# Mutating an antibody Fv against a DUF7660 domain-containing protein

Target, from Actinomycetes: MTMPAPDLSGITSRQELAAYLLRLAQRVEQGEIRQENEQSVDYVKAAAYWTRSMHGFFANQGKETPEQPDWALIAMIFSAAFIYE

Starting Fv, numbered sequentially along each chain: VH: EVQLQESGPSLVKPSQTLSLTCSVTGDSMFLFRLSWIRKFPGNKLEYMGYIRGDGDRYYHPSLKSRISITRDTSKNQYYLQLNSVTTEDTATYYCARRKLLYWGQGTSVTVSS VL: DIVLTQSPATLSVTPGDSVSLSCRASQSRRNSLHWYQQKSHESPRLLIKYAKKLESGIPSRFSGSGSGTDFTLSINSVETEDFGMYFCQQYYNGPYTFGGGTKLEIK

Predicted structure:
Amino acid sequence: MTMPAPDLSGITSRQELAAYLLRLAQRVEQGEIRQENEQSVDYVKAAAYWTRSMHGFFANQGKETPEQPDWALIAMIFSAAFIYE
Amino acid sequence: EVQLQESGPSLVKPSQTLSLTCSVTGDSMFLFRLSWIRKFPGNKLEYMGYIRGDGDRYYHPSLKSRISITRDTSKNQYYLQLNSVTTEDTATYYCARRKLLYWGQGTSVTVSS
Amino acid sequence: DIVLTQSPATLSVTPGDSVSLSCRASQSRRNSLHWYQQKSHESPRLLIKYAKKLESGIPSRFSGSGSGTDFTLSINSVETEDFGMYFCQQYYNGPYTFGGGTKLEIK
């Protein structure tokens, strides 16, 4: 099973972010995504670690790390926090 | 499906460097850590260390002076080096993924003269 | 570092028996205690995570209990495929630690 790196560039509003997060939660609840960070404190820590080190993720795609958050970046952090170790 | 396969020599002489490879398919090297574990004769398990998706490393304190965990993201491979081995390093070596959910088959290494 | 002490070292049983395997942590763990099975010539297999949560695909005859320092893996009506080694394991923001194992063998 390959963990997807979804294109989140279509998330450009708070409404689209909220809809995405609800779908993400559904996919986790349905077992479509195995969550590696099942405890809420570990989820928050994973979000912090990924956020601190996201430059590697963007560099591997040939992109610069954003200096300012947008709705898509927030969606990325929430998604990564379920699985980042 | 995540698959892991260890490879390397089965016999290493004392004082030499043990070098093993773990090949991984089915998930992202940039999201998930890769762990090395070994099982000694007598069925004891020892966690050796990991490399995180961003390249950050952790090594067990008892091995820290001798161990190196690295990777080549273009080859989907991870590497374990253990320097200055002794007969006490004889073990089956495993790589594991996803908080030790997925394990390779293991590779048996004997350290002997 | 955390020491995990498993007892007994060996448990001899007849298929159909119900058994309990003990793991004691040297320091209190909330629920960060996990159980693995390893059969001869196989890799370890996760059974129970977070003390009590059964991993997907594991038979319901396996269950986990305990908190703090004392944890138990229970097998209700042991089957022939259950014989092998059982390890408890913990993760604590640093070294992962395994217990010394319990060998479950046929009487």

All structures and binding effects were computed rather than measured.

## CDR-H1 and the target's C-terminus

The first mutant changed VH phenylalanine 30 to threonine, leucine 31 to tryptophan and arginine 33 to methionine, plus VL glycine 94 to glutamate. The old VH residues met target Asn60, Ile83 and Glu85, respectively. Predicted binding strength grew, and all four mutations were kept. VH Trp31 spread across target Met3, Trp50, Ala80, Ile83 and Tyr84, and this nonpolar burial plausibly outweighed the salt bridge lost at VH 33.

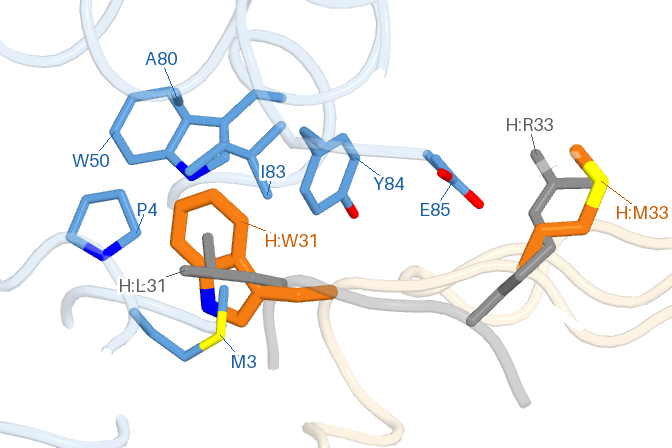
VH leucine 31 to tryptophan and arginine 33 to methionine near target Trp50 and Glu85, with old side chains gray, new ones orange and target residues blue. Here and below, any dashes link polar atoms that lie close in one sampled model; some don't hold up in repeat predictions, and the text doesn't count them.

## CDR-H2 and the helix around target Ser53

Next came VH serine 28 to alanine, arginine 52 to methionine and aspartate 56 to threonine, with VL asparagine 31 to leucine. The originals touched target Met3, Tyr49 and Glu85, Arg52, and Gln39. Modelled binding deteriorated sharply. No reliable pose emerged, leaving the removal of polar contacts only a suspected cause.

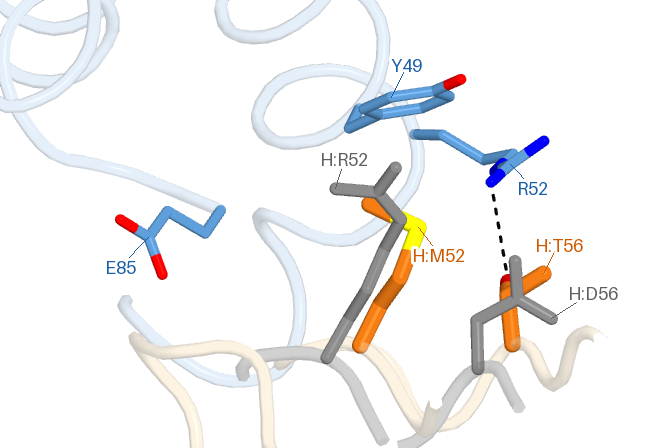
VH arginine 52 to methionine and aspartate 56 to threonine near target Tyr49, Arg52 and Glu85.

VH aspartate 54 to phenylalanine was paired with VL tyrosine 92 to serine. The aspartate had a salt bridge to target Arg52; the tyrosine had no stable partner. Predicted affinity was gained, and both were carried forward. VH Phe54 lay against target Trp50, Ser53, Gly56, Phe57 and Tyr84, an aromatic-rich patch that probably suited a ring better than a charge. The VL Ser92 backbone also hydrogen-bonded to target Lys45.

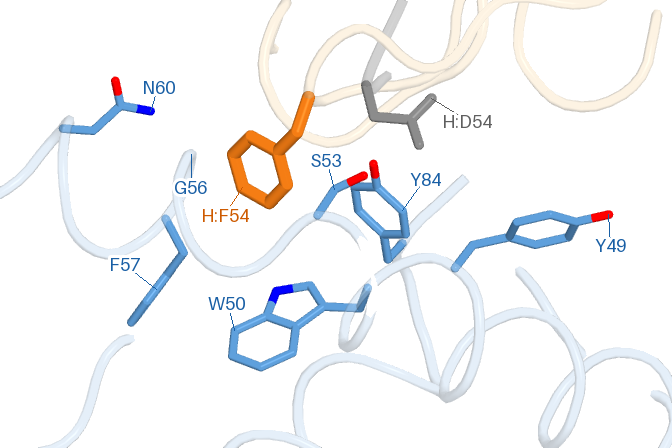
VH aspartate 54 to phenylalanine near target Trp50, Phe57 and Tyr84.

## The heavy-chain loops around target Glu36 and Tyr84

One mutant changed VH phenylalanine 32 to arginine, phenylalanine 54 to tyrosine, arginine 98 to lysine and tyrosine 102 to asparagine. VH Phe32 and Arg98 had contacted target Glu36, VH Phe54 the aromatic patch, and VH Tyr102 the edge of target Arg34. By the model's reckoning, it bound about as well as the running best, which stayed. VH Arg32 paired with target Glu85, while the ring at 54 and the salt bridge from 98 survived, suggesting conservative replacements.

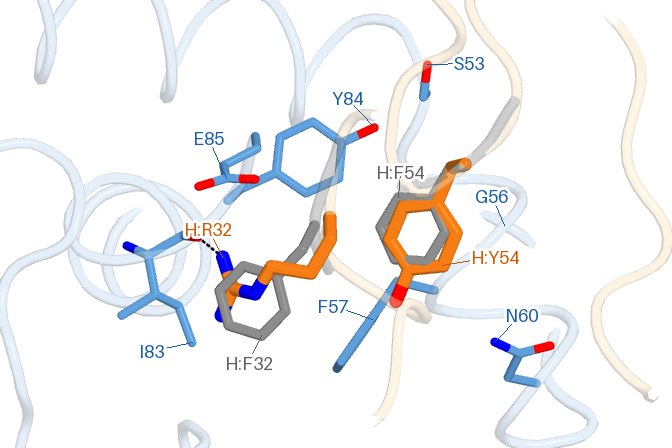
VH phenylalanine 54 to tyrosine and phenylalanine 32 to arginine near target Phe57 and Glu85.

Another changed VH phenylalanine 32 to lysine, aspartate 56 to asparagine, arginine 98 to asparagine and tyrosine 102 to tryptophan. VH Asp56 and Arg98 had formed salt bridges with target Arg52 and Glu36. This binder was expected to attach less firmly. Both bridges vanished, and a new one from VH Lys32 to target Glu36 apparently did not compensate.

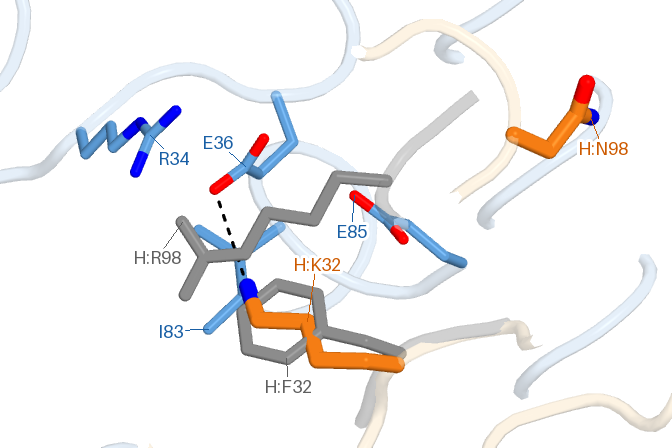
VH phenylalanine 32 to lysine and arginine 98 to asparagine near target Glu36 and Glu85.

VH tryptophan 31 to tyrosine, glycine 53 to serine and phenylalanine 54 to tyrosine accompanied VL serine 92 to arginine. Both old rings touched target Trp50, and the glycine backbone bonded to target Glu85. Against the running best, computed binding was judged far worse. That bond disappeared, and VH Tyr31 lost target Trp50, Phe57 and Tyr84, perhaps being too small to span them.

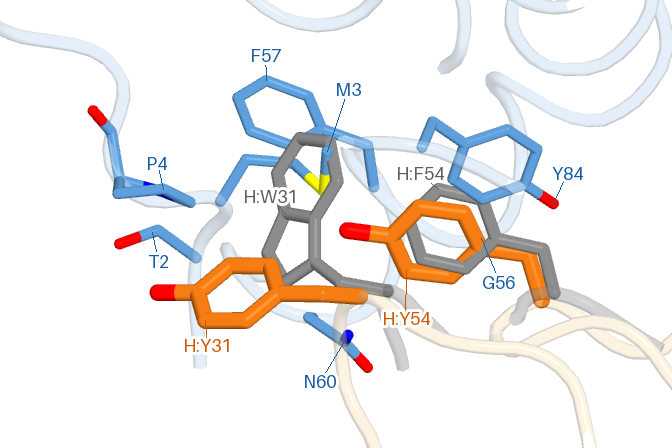
VH tryptophan 31 to tyrosine and phenylalanine 54 to tyrosine near target Met3 and Phe57.

The next mutations were VH methionine 29 to asparagine, phenylalanine 32 to alanine, glycine 53 to alanine and aspartate 56 to glutamate. The methionine had no steady contact, the phenylalanine and glycine met target Glu85, and the aspartate paired with target Arg52. Predicted binding strength grew, making this the running best. VH Asn29 hydrogen-bonded to the target Ile83 backbone and VH Glu56 kept the salt bridge. Other contacts were lost, so the gain was not clearly explained.

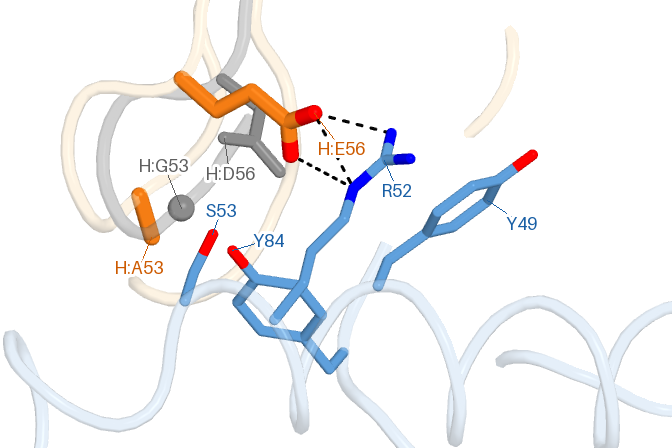
VH aspartate 56 to glutamate and glycine 53 to alanine near target Arg52 and Tyr84.

VH serine 28 to histidine, tyrosine 50 to tryptophan, phenylalanine 54 to glutamine and glutamate 56 to glutamine followed. The serine had hydrogen-bonded to target Arg34, the tyrosine was unengaged, and the others held the aromatic patch and target Arg52. Modelled binding deteriorated greatly. The hydrogen bond, salt bridge and packing on target Phe57 all went, suggesting that amides replaced neither ring nor charge.

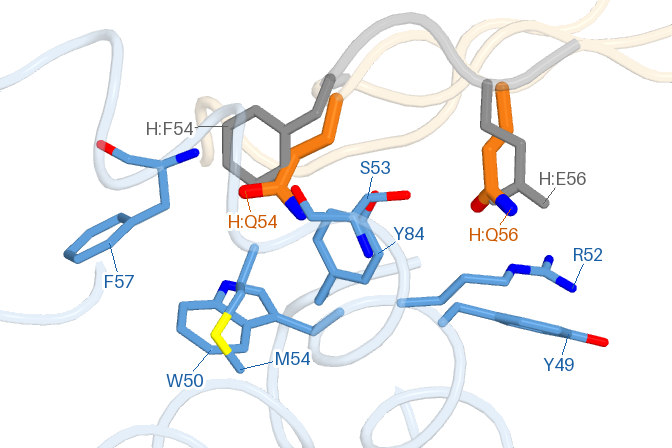
VH phenylalanine 54 to glutamine and glutamate 56 to glutamine near target Arg52 and Phe57.

Within CDR-H1, VH serine 28 to glutamine, threonine 30 to asparagine, alanine 32 to lysine and methionine 33 to aspartate were combined. The serine had bonded to target Arg34, the threonine grazed the target's N-terminus, and the others met target Glu85. Much predicted affinity was lost. Although VH Lys32 gained salt bridges, VH Asp33 sat beside target Glu85, where like charges probably repelled.

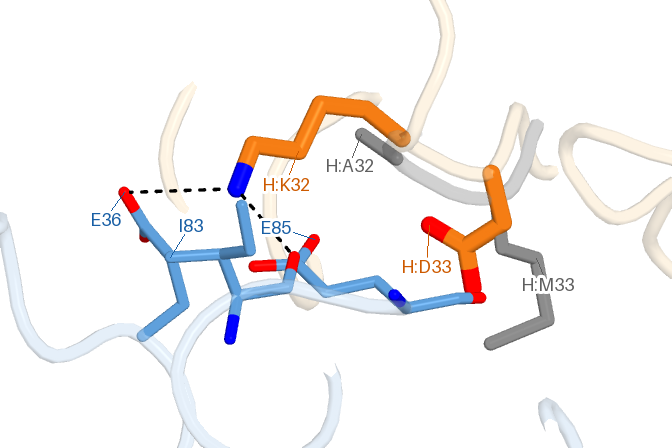
VH alanine 32 to lysine and methionine 33 to aspartate near target Glu36 and Glu85.

Then came VH tryptophan 31 to tyrosine, alanine 32 to tyrosine, phenylalanine 54 to serine and lysine 99 to histidine. The old rings had shared target Phe57, the alanine brushed target Glu85, and the lysine paired with target Asp42. The model rated this a far weaker binder than the running best. Both ring positions lost target Phe57 and the salt bridge disappeared, probably outweighing new polar contacts from VH His99.

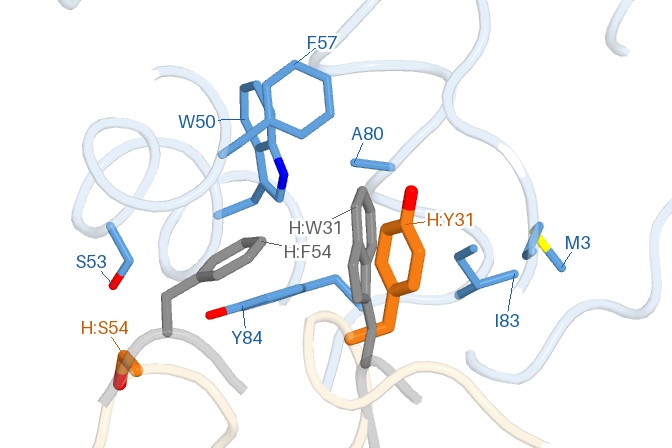
VH tryptophan 31 to tyrosine and phenylalanine 54 to serine near target Trp50, Phe57 and Tyr84.

## The light chain and CDR-H2

VH asparagine 29 to aspartate and glutamate 56 to aspartate joined VL asparagine 31 to aspartate and lysine 49 to arginine. The originals engaged target Ile83, Arg52, Gln39 and Glu38, respectively. This binder was expected to attach less firmly. The salt bridges survived, but both asparagines' hydrogen bonds were lost, plausibly because aspartate lacks their donor group.

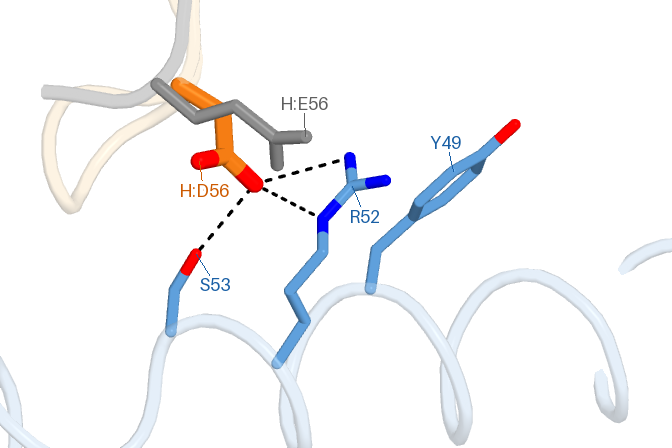
VH glutamate 56 to aspartate near target Arg52 and Ser53.

VH threonine 30 to glutamine, tyrosine 50 to glutamine and glutamate 56 to aspartate came with VL tyrosine 50 to asparagine. The VL tyrosine had rested on target Gln39 and hydrogen-bonded to target Asp42. Computed binding was judged worse than the running best's. VH Asp56 still paired with target Arg52, but the shorter VL Asn50 missed target Asp42, a possible cause.

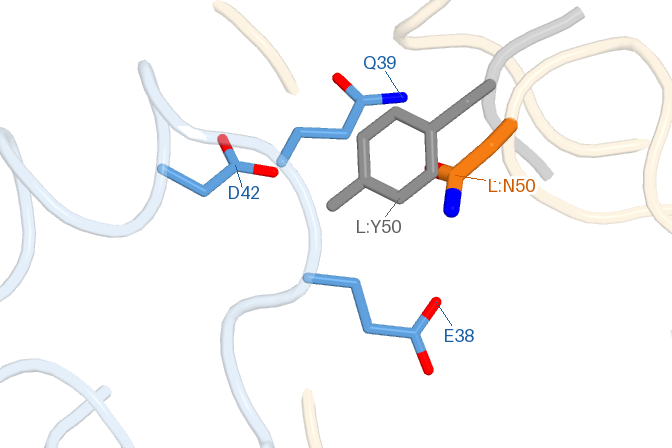
VL tyrosine 50 to asparagine near target Gln39 and Asp42.

Another mutant combined VH arginine 52 to lysine, phenylalanine 54 to tyrosine and glutamate 56 to lysine with VL tyrosine 50 to tryptophan. The arginine had lain against target Tyr49, Tyr84 and Glu85. Predicted binding strength shrank markedly. VH Lys52 lost both tyrosines, VL Trp50 lacked the hydrogen bond to target Asp42, and VH Lys56 reversed the charge facing target Arg52; each may have contributed.

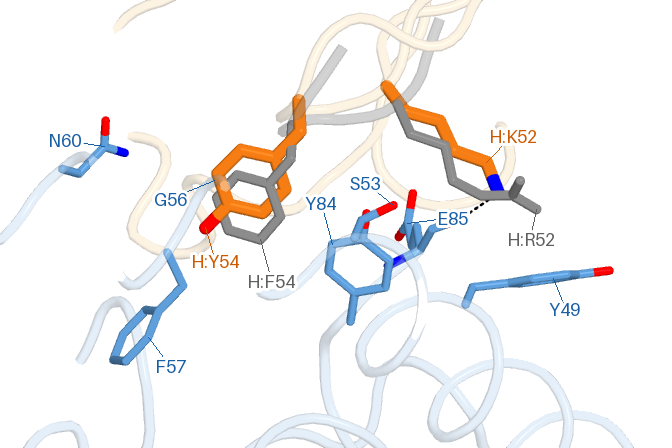
VH phenylalanine 54 to tyrosine and arginine 52 to lysine near target Tyr49, Phe57 and Glu85.

## The aromatic patch and its rim

VH serine 28 to threonine, tryptophan 31 to leucine, alanine 32 to glycine and phenylalanine 54 to histidine altered residues touching target Arg34, Trp50, Glu85 and Phe57, respectively. Modelled binding deteriorated steeply. VH His54 stayed on the patch, but VH Leu31 lost target Met3, Trp50 and Phe57, again suggesting that size mattered there.

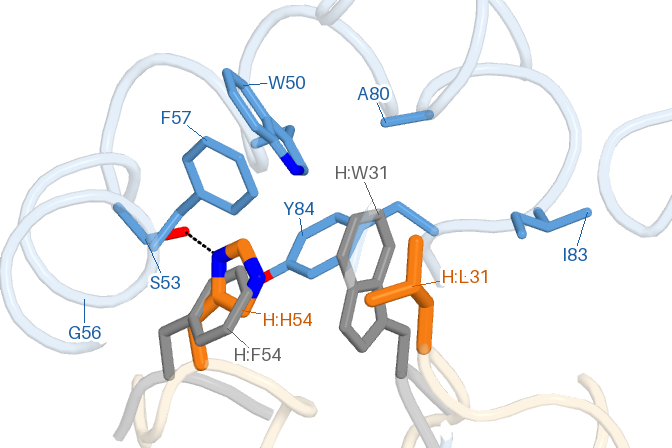
VH tryptophan 31 to leucine and phenylalanine 54 to histidine near target Trp50 and Phe57.

VH tryptophan 31 to lysine, glutamate 56 to threonine and arginine 98 to histidine, with VL asparagine 31 to histidine, replaced partners of target Trp50, Arg52, Glu36 and Gln39. Predicted affinity fell heavily. No dependable pose was found, though a charge would be expected to suit the nonpolar patch poorly.

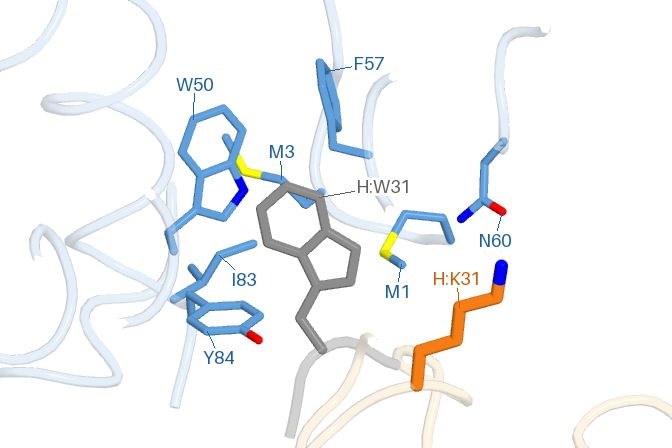
VH tryptophan 31 to lysine, laid onto the earlier design's pose near target Trp50 and Phe57.

VH serine 28 to threonine was tried with VL asparagine 93 to glycine. Only the serine had a steady partner, target Arg34. The model reckoned this about as good a binder as the running best, which was retained. VH Thr28 preserved the hydrogen bond, presumably through its hydroxyl.

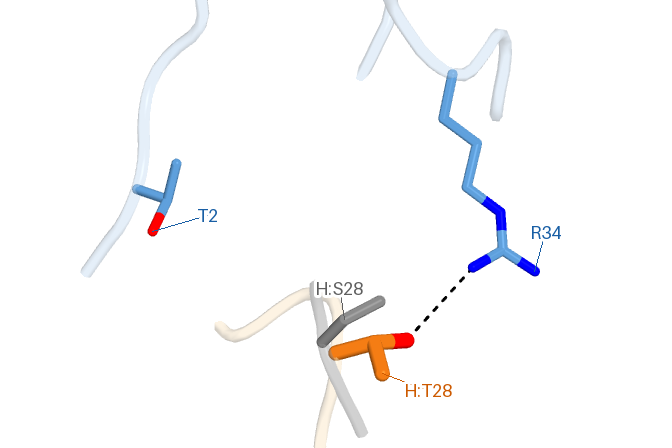
VH serine 28 to threonine near target Thr2 and Arg34.

VH serine 28 to threonine recurred with VH phenylalanine 54 to leucine, glutamate 56 to valine and arginine 98 to glutamine, replacing partners of target Arg34, Phe57, Arg52 and Glu36. This binder was expected to attach far less firmly. VH Leu54 still covered much of the patch, so the broken salt bridges from VH 56 and 98 were plausible causes.

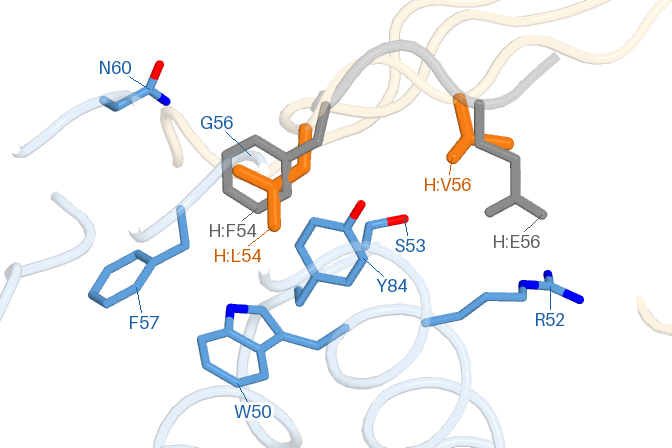
VH phenylalanine 54 to leucine and glutamate 56 to valine near target Arg52 and Phe57.

In CDR-H2, VH tyrosine 50 to phenylalanine, arginine 52 to lysine, alanine 53 to glycine and phenylalanine 54 to aspartate were combined. All but the tyrosine had touched target Tyr84. Computed binding was judged far worse than the running best's. No credible pose remained, though losing both the arginine and the ring at 54 probably hurt.

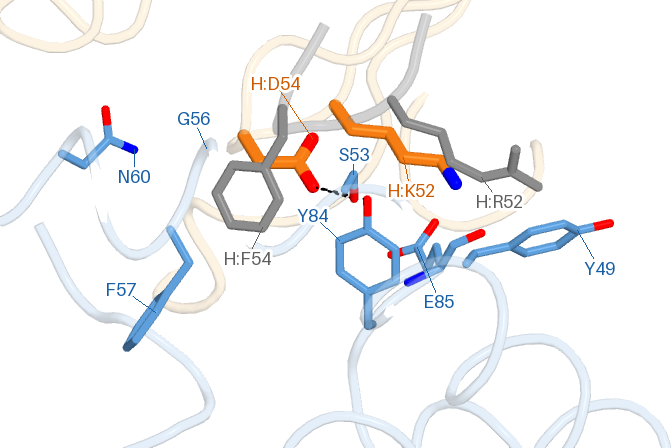
VH phenylalanine 54 to aspartate and arginine 52 to lysine near target Tyr49, Phe57 and Tyr84.

## What the predictions favored

The overall best combined the first, third and seventh mutants. It was predicted to bind far better than the start, with moderate confidence in its interface.

Final Fv: VH: EVQLQESGPSLVKPSQTLSLTCSVTGDSNTWAMLSWIRKFPGNKLEYMGYIRAFGERYYHPSLKSRISITRDTSKNQYYLQLNSVTTEDTATYYCARRKLLYWGQGTSVTVSS VL: DIVLTQSPATLSVTPGDSVSLSCRASQSRRNSLHWYQQKSHESPRLLIKYAKKLESGIPSRFSGSGSGTDFTLSINSVETEDFGMYFCQQYSNEPYTFGGGTKLEIK

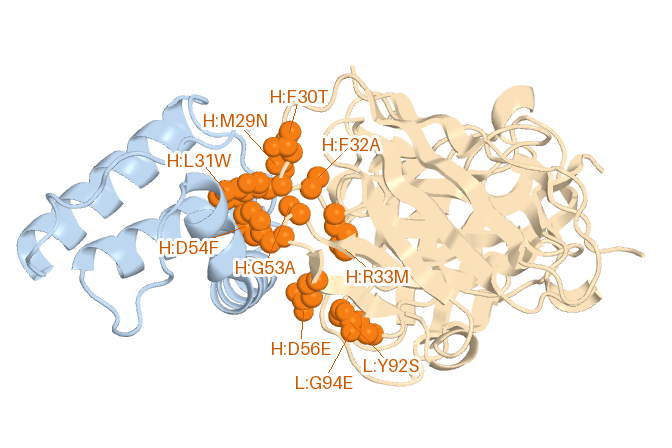
The final complex, with the target pale blue, the binder pale orange and side chains differing from the start as orange spheres.

Mutations always came in groups, so individual preferences remained inferences. The predictions favored tryptophan at VH 31 and phenylalanine, or possibly tyrosine, at VH 54, covering the patch around target Trp50, Phe57 and Tyr84. Around it, they favored arginine at VH 52, an acid at VH 56 facing target Arg52, and positive charges at VH 98 and 99 facing target Glu36 and Asp42. Asparagines at VH 29 and VL 31 and tyrosine at VL 50 supplied hydrogen bonds, while VL Lys49 and Lys53 paired with target Glu38.

They argued against smaller residues at VH 31, nonaromatic or small polar ones at VH 54, an acid at VH 33 beside target Glu85, and removing the charge at VH 56 or 98.